The target was a fungal phosphatidylglycerol/phosphatidylinositol transfer protein. Its site consisted mainly of a hydrophobic stretch of strand and loop beside a loop rich in proline and charged residues.

Target sequence: MKLLSTTAAVLLLAAPLSASARSLDFFDFNQQSPISTADKAFPVAGDNPLTYCSDPSNNILQIDSVDLSPNPPQPGQTLTIVAKGTFREKVDEGSKVLLQVKYGLIRLINQEADLCEQIENVDLHCPLEKGKMTFTKDVELPKEIPPGKYSVLADVYTEDKRKITCLEANDIVFNR

The starting design was a 73-residue minibinder: QLSKEEMLEEMEEMFDEFAEKIDEKYGPDNEEGAELLFYFMIDYIAFYRNLDKDDGFEERYEEYRETMDYYFN

Predicted starting complex, target first:
Amino acid sequence: MKLLSTTAAVLLLAAPLSASARSLDFFDFNQQSPISTADKAFPVAGDNPLTYCSDPSNNILQIDSVDLSPNPPQPGQTLTIVAKGTFREKVDEGSKVLLQVKYGLIRLINQEADLCEQIENVDLHCPLEKGKMTFTKDVELPKEIPPGKYSVLADVYTEDKRKITCLEANDIVFNR
Amino acid sequence: QLSKEEMLEEMEEMFDEFAEKIDEKYGPDNEEGAELLFYFMIDYIAFYRNLDKDDGFEERYEEYRETMDYYFN
């Protein structure tokens, strides 16, 4: 579970890698708007399975590259994430992330979380200053993830609802 | 009778079948179905993590099967 959130959140967010005891409070089906732009693919540069949810040209975070090793991520292996980008403005307290995780067609997680709390999990702290940023992180993926197709989405926005970024990875196959 | 590997394979198949049944009964965007699948996912992970750690794995396997059967049989 945390693995799928970690994959989606890797650029700006990390769900807690542990704390499955808090998982039942994750389920919030107060739906945001439907993802209506899925038919227009906007790939994220680098070696990764990520696409933008919509046209990224006005995003506060301009991503230069994301490189995952291994790509795709694999259960039971350390995932190395190298991401480079530029914040067009400071990102501060009050920003949110909508995390969605699907197993097959079933939306397991649909939760809005506090961005500044979530990035602590990858040793980032608000404010995220305007300018260039390089992010490197190793995360361990549990081997015990049930096999299947997973899809993840992270929609990140400021308190006044301006888009920081929105990233998704669809139909990621995990095998044992 | 089953090996640890065979039990894990059966649990994988059972989990996939229950995900299909949850989708059929509740649909993809239903809180009750999602909570149930998440519960089974946590139990699958717990079983897998403890598969090699103690002598009681067969009892936990049978308990897991009974729990899943309770929800769908």

On the target, the first stretch ran from Tyr103 to Leu108 and the neighboring loop from Pro142 to Pro147, with Tyr150 and Arg176 also in the site. The binder met them with two helices and the loop between. All structures and outcomes here came from computational prediction, not from experiment. Each variant was compared with the parent sequence, the best design up to that point.

The first variant, Y44Q, was expected to reduce affinity sharply. Tyr44, in the binder's second helix, had rested against target Pro146 and Pro147, and with glutamine the model could not place the binder reliably. Aromatic rings stack well on proline, and a flexible polar amide was probably a poor substitute.

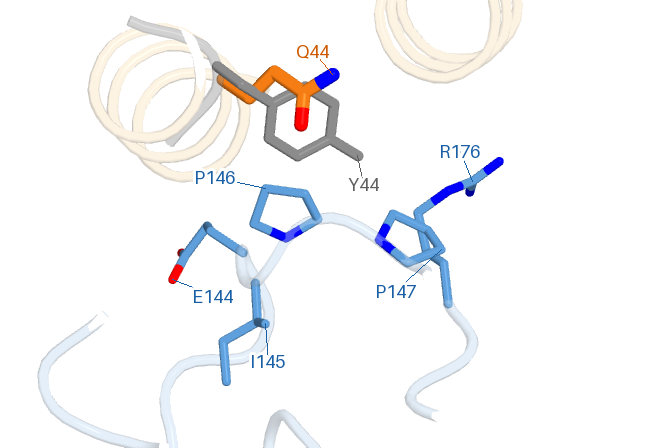
Y44Q overlaid on the parent pose near target Pro146 and Pro147, with the old side chain in gray, the new one in orange and target residues in blue. The close-ups each come from a single predicted structure, whose polar contacts are dashed; the description keeps to bonds found in a majority of the models.

L8Q+I42L lowered the predicted affinity. Leu8, in the first helix, had lain against target Arg176, whereas glutamine made no lasting contact. Position 42, in the second helix, gave up only a marginal touch on target Met1. The binder shifted, gaining a salt bridge from its Asp52 to target Lys143 but losing the one from its Glu5 to Arg176.

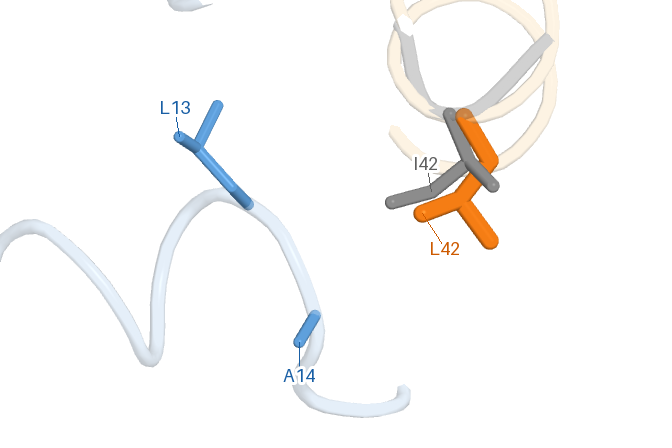
I42L near target Leu13 and Ala14, with the old binder overlaid on the new pose.

For F15I+E35D+M41A, a large drop in affinity was expected, and no dependable pose emerged. Phe15, in the first helix, had touched target Tyr103 and Pro146, while Glu35 had no regular partner. Met41, in the second helix, had spanned target Leu108, Pro146 and Tyr150. Alanine may have left a cavity there, although the changes were not separated.

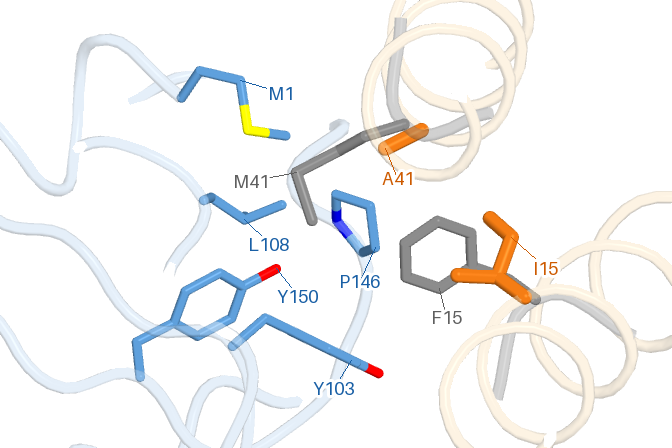
M41A and F15I overlaid on the parent pose near target Tyr103, Leu108, Pro146 and Tyr150.

D23Y+F38I+R49K was expected to enhance affinity and became the parent sequence. In the first helix, Asp23 had lain against target Ile106, and tyrosine now covered target Leu105. In the second, position 38 exchanged target Met1 for Leu108, while Lys49 still touched target Glu144 but lacked arginine's salt bridge. Better nonpolar packing on the target's leucines plausibly outweighed that loss.

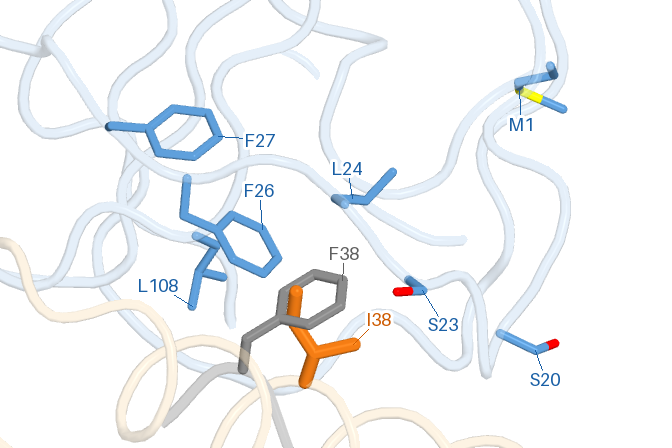
F38I with target Met1, Phe26, Phe27 and Leu108.

With Y44M, predicted affinity fell steeply. Methionine kept the contact with target Pro146 but not Pro147, and binder Phe15, Ile45 and Tyr48 each lost a contact with the same loop. Hydrophobicity alone thus seemed insufficient: the results with glutamine and methionine both suggested a need for a broad, flat ring.

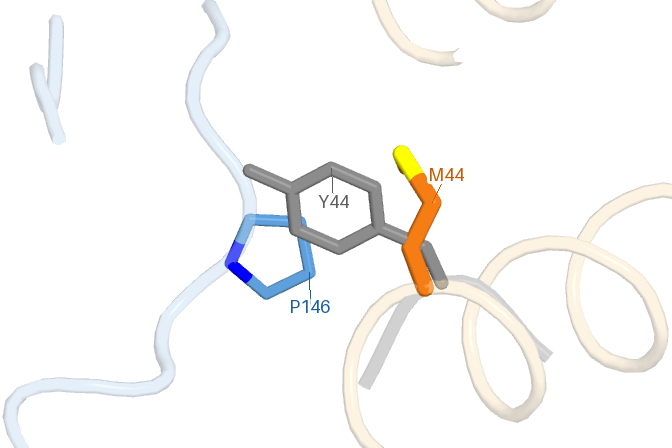
Y44M beside target Pro146, with the old binder overlaid on the new pose.

E9Y+D29L left the expected affinity essentially unchanged, and the parent sequence was retained. Position 9 only grazed target Arg176 with either side chain. In the binder's loop, Leu29 replaced a salt bridge to target Arg107 with packing against that residue, suggesting that the charge pair was dispensable.

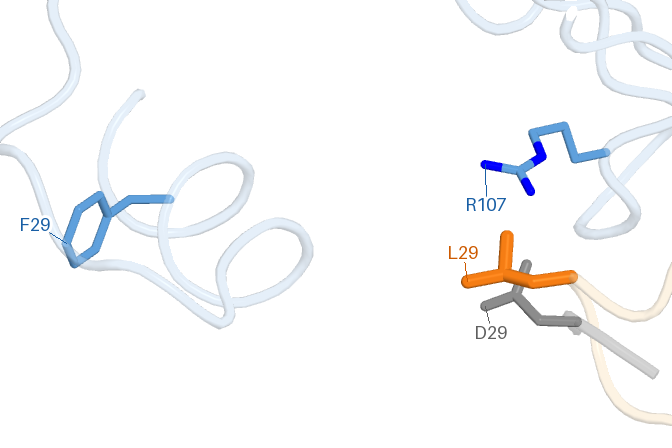
D29L with target Phe29 and Arg107.

The single change L8W was expected to reduce affinity greatly. Tryptophan still lay against target Arg176, but the binder moved. Its Glu5 lost the salt bridge to Arg176, and its Tyr48 lost contact with both Arg176 and target Lys143. The indole was probably too bulky to fit without displacing these neighbors.

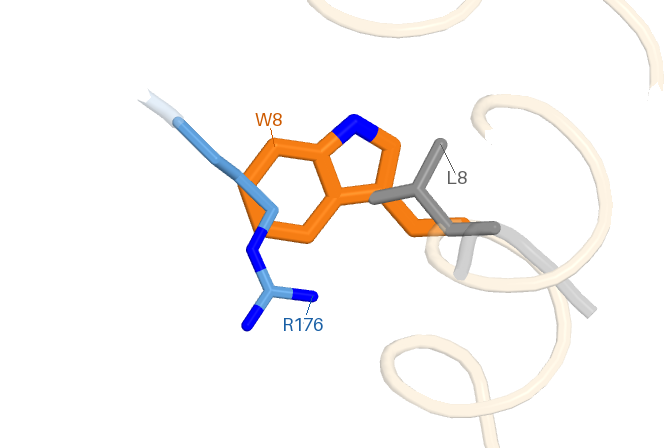
L8W beside target Arg176.

A large loss of affinity was predicted for Y23F+A34G+K49E. Phe23 touched target Leu105 and Ile106, but Gly34 retained little of alanine's packing on target Leu108, and Glu49 left target Glu144. The binder shifted, and its Glu5 and Leu8 parted from target Arg176. Repulsion between the glutamates and glycine's poor helix propensity could both have contributed.

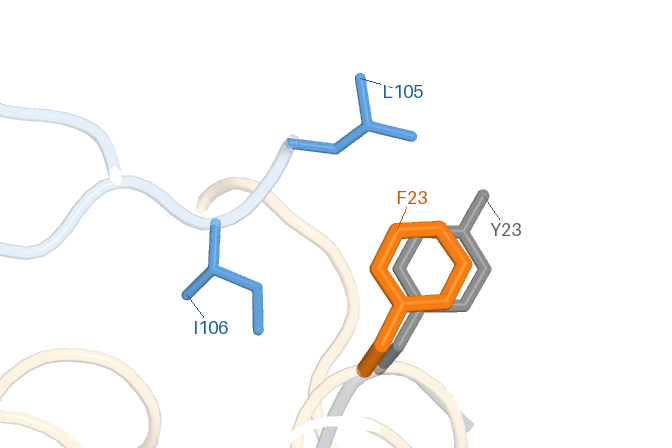
Y23F near target Leu105 and Ile106, with the old binder overlaid on the new pose.

E12R+E35I+K49R was expected to reduce affinity. Arg49 formed a salt bridge with target Glu144, and position 35 stayed clear of the target. In the first helix, however, Arg12 put a positive charge where glutamate had paired with target Arg176. Binder Glu5, Leu8 and Tyr48 all lost Arg176 as the pose moved, consistent with repulsion.

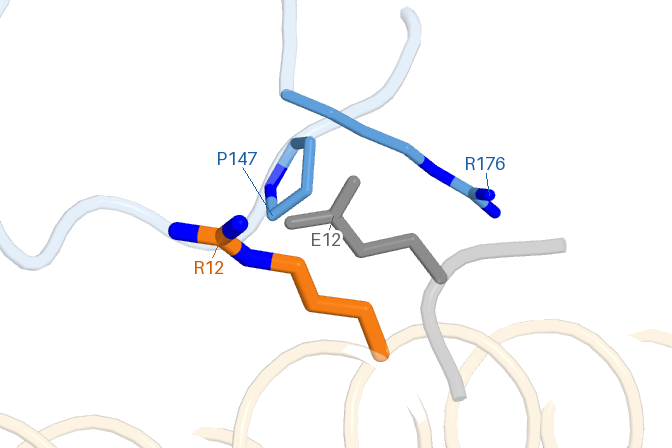
E12R with target Pro147 and Arg176.

On its own, K49R enhanced the predicted affinity and was carried forward. Lysine had merely packed against target Glu144, whereas arginine restored the original salt bridge, probably helped by its longer reach and forked guanidinium group. This suggested that the preceding variant's loss arose from its other changes.

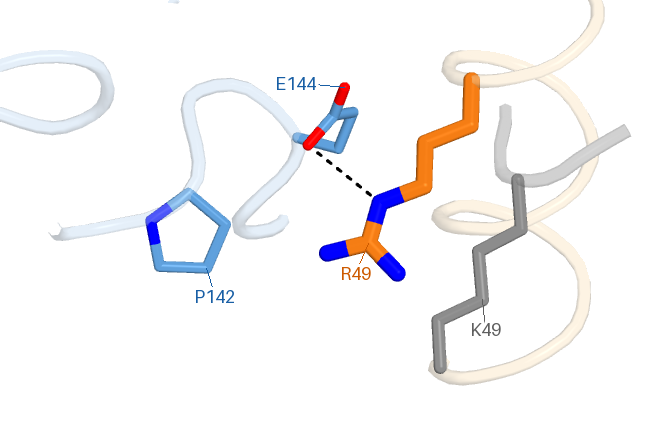
K49R with target Pro142 and Glu144.

Expected affinity declined with Y23W. Tyrosine by now touched both Leu105 and Ile106 of the target, and tryptophan did the same, so the contacts did not explain the difference. A larger ring simply offered no advantage.

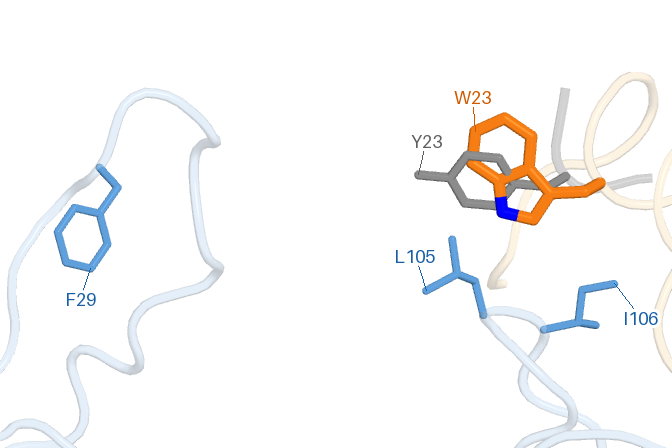
Y23W with target Phe29, Leu105 and Ile106.

P28G made no appreciable difference to predicted affinity and was not adopted. This residue in the binder's loop formed a hydrogen bond with target Arg107 both before and after the change. Because the bond joined backbone to backbone, it apparently did not depend on the proline ring.

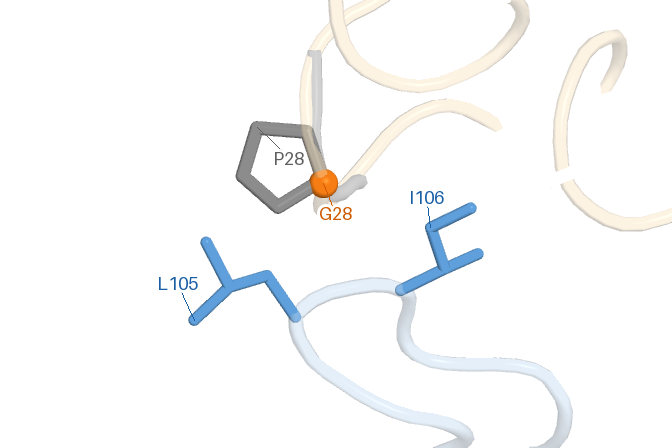
P28G near target Leu105 and Ile106.

E9D+Y48M+R49W was expected to reduce affinity severely, and the binder's position became uncertain. Glu9 had been peripheral, but Tyr48, in the second helix, had reached target Lys143, Glu144 and Arg176, and Arg49 had paired with Glu144. Losing the ring and its neighboring charge together probably undermined this end of the interface.

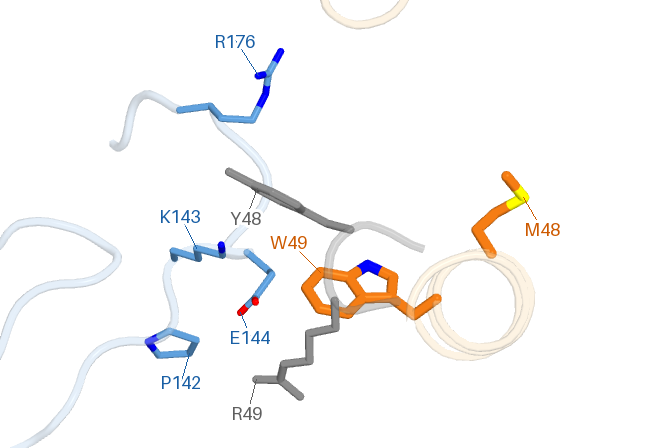
Y48M and R49W overlaid on the parent pose near target Lys143, Glu144 and Arg176.

A gain in affinity was expected from F15I+I42L, which became the parent sequence. Ile15 touched target Tyr103 and Pro146 just as phenylalanine had, and position 42 had no persistent contact either way. The contacts left the gain unexplained, though leucine does favor helices more than isoleucine. Each change had appeared earlier in a poorer variant, where its companions were the likelier cause.

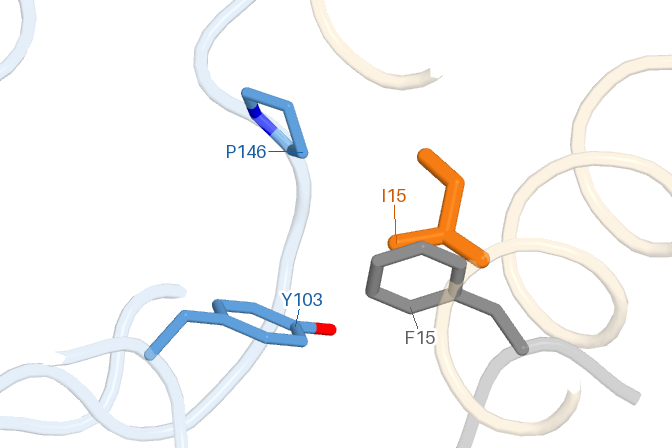
F15I with target Tyr103 and Pro146.

Y23I+Y48E cut the predicted affinity substantially. Ile23 preserved the contacts with target Leu105 and Ile106, but Glu48 lost target Lys143 and only brushed Glu144 and Arg176. The salt bridge from binder Glu5 disappeared, as did the contact of binder Ile15 with target Pro146. Position 48 seemed to need a ring to lie along these long side chains, despite the positive charges available to glutamate.

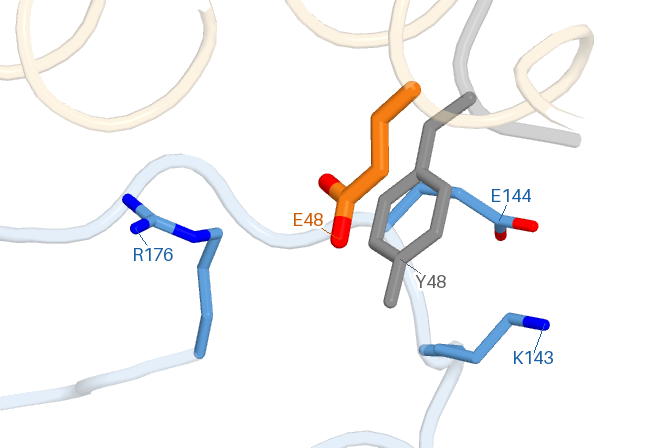
Y48E with target Lys143, Glu144 and Arg176.

For L37I+I38E+R49A, the expected reduction in affinity was large, and the model settled on no reliable pose. In the second helix, Leu37 had touched target Ile106 and Leu108, and Ile38 had touched Leu108. The variant reshaped that packing, brought a charge to a nonpolar patch and removed the salt bridge to target Glu144. Any of these could have mattered.

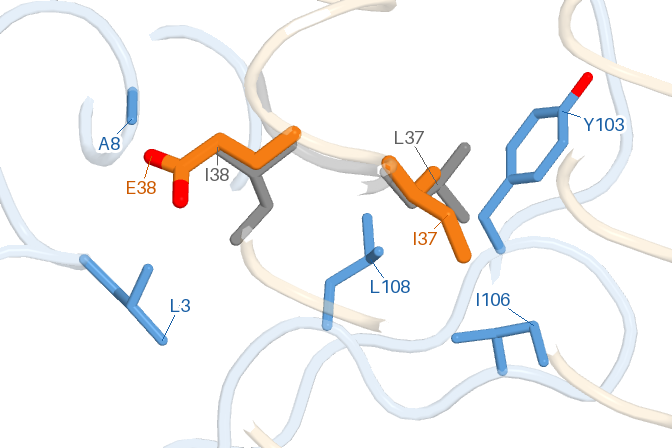
I38E and L37I overlaid on the parent pose near target Tyr103, Ile106 and Leu108.

Y23L+I38Q was expected to reduce affinity. Leu23 kept tyrosine's partners, target Leu105 and Ile106. Gln38 still packed on target Leu108 and added a hydrogen bond to its backbone, while binder Leu37 gained target Tyr103. Extra contacts therefore did not ensure improvement, perhaps because burying an amide was costly or leucine covered less surface than tyrosine.

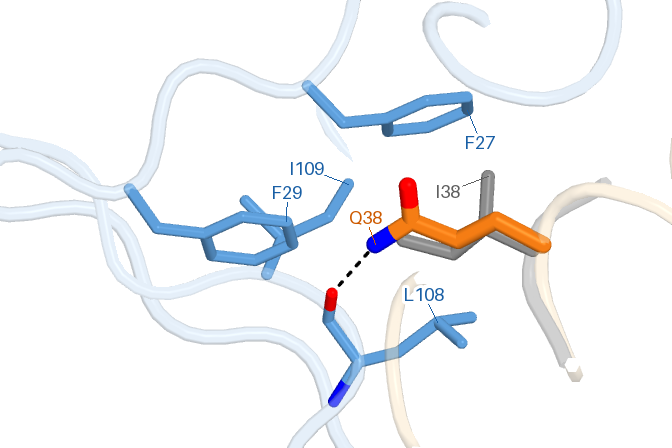
I38Q near target Phe27, Phe29, Leu108 and Ile109, with the old binder overlaid on the new pose.

With D29N+I45L, expected affinity dropped markedly. Asn29 stayed against target Arg107, trading the salt bridge for a hydrogen bond involving the backbone. In the second helix, Leu45 kept isoleucine's contact with target Glu144 but lost Pro146. Since Asp29 had been replaced earlier at little apparent cost, the different branching at position 45 was the likelier cause, though it was not tested alone.

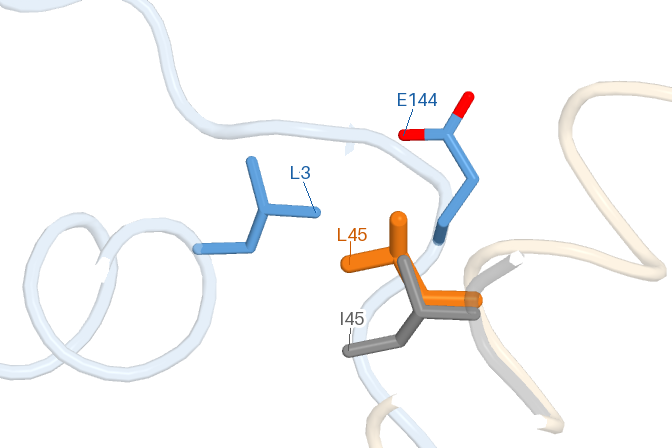
I45L near target Leu3 and Glu144, with the old binder overlaid on the new pose.

The best design overall carried F15I+D23Y+F38I+I42L, with Arg49 restored. It had a confidently modelled interface and was expected to bind far more strongly than the starting design.

Final sequence: QLSKEEMLEEMEEMIDEFAEKIYEKYGPDNEEGAELLIYFMLDYIAFYRNLDKDDGFEERYEEYRETMDYYFN

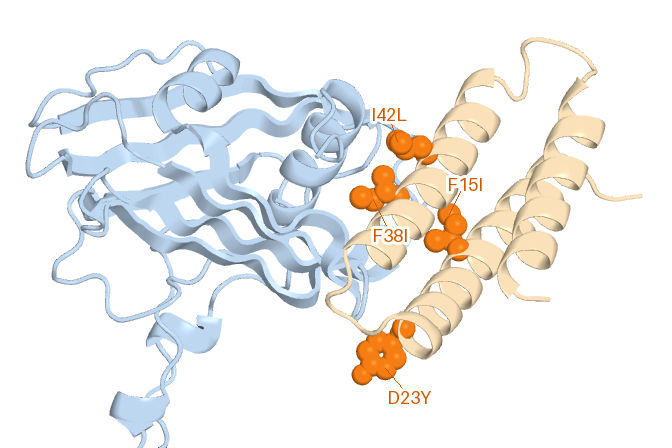
The final complex, with the target in pale blue, the binder in pale orange and side chains that differ from the start as orange spheres.

The predictions favored close nonpolar packing flanked by complementary charges. Against the target's Pro146 and Pro147, the clearest preference was for tyrosine at binder position 44, with Ile15, Met41 and Ile45 also surrounding Pro146. The target's Leu105, Ile106 and Leu108 were best served by binder Tyr23 and the aliphatic Leu37 and Ile38. Target Arg176 favored binder Glu5 and Glu12 beside the moderately sized Leu8, while target Glu144 favored arginine over lysine at position 49, next to Tyr48. Support for many of these residues came only from contacts or combined changes. Binder positions 9, 28 and 29 appeared more tolerant.

The predictions argued against losing the ring at position 44 and against tryptophan at 8 or 23. Less directly, they disfavored like charges facing target Arg176 or Glu144, polar residues at 8 or 38, shrinking position 41, rebranching position 45 and removing the ring at 48.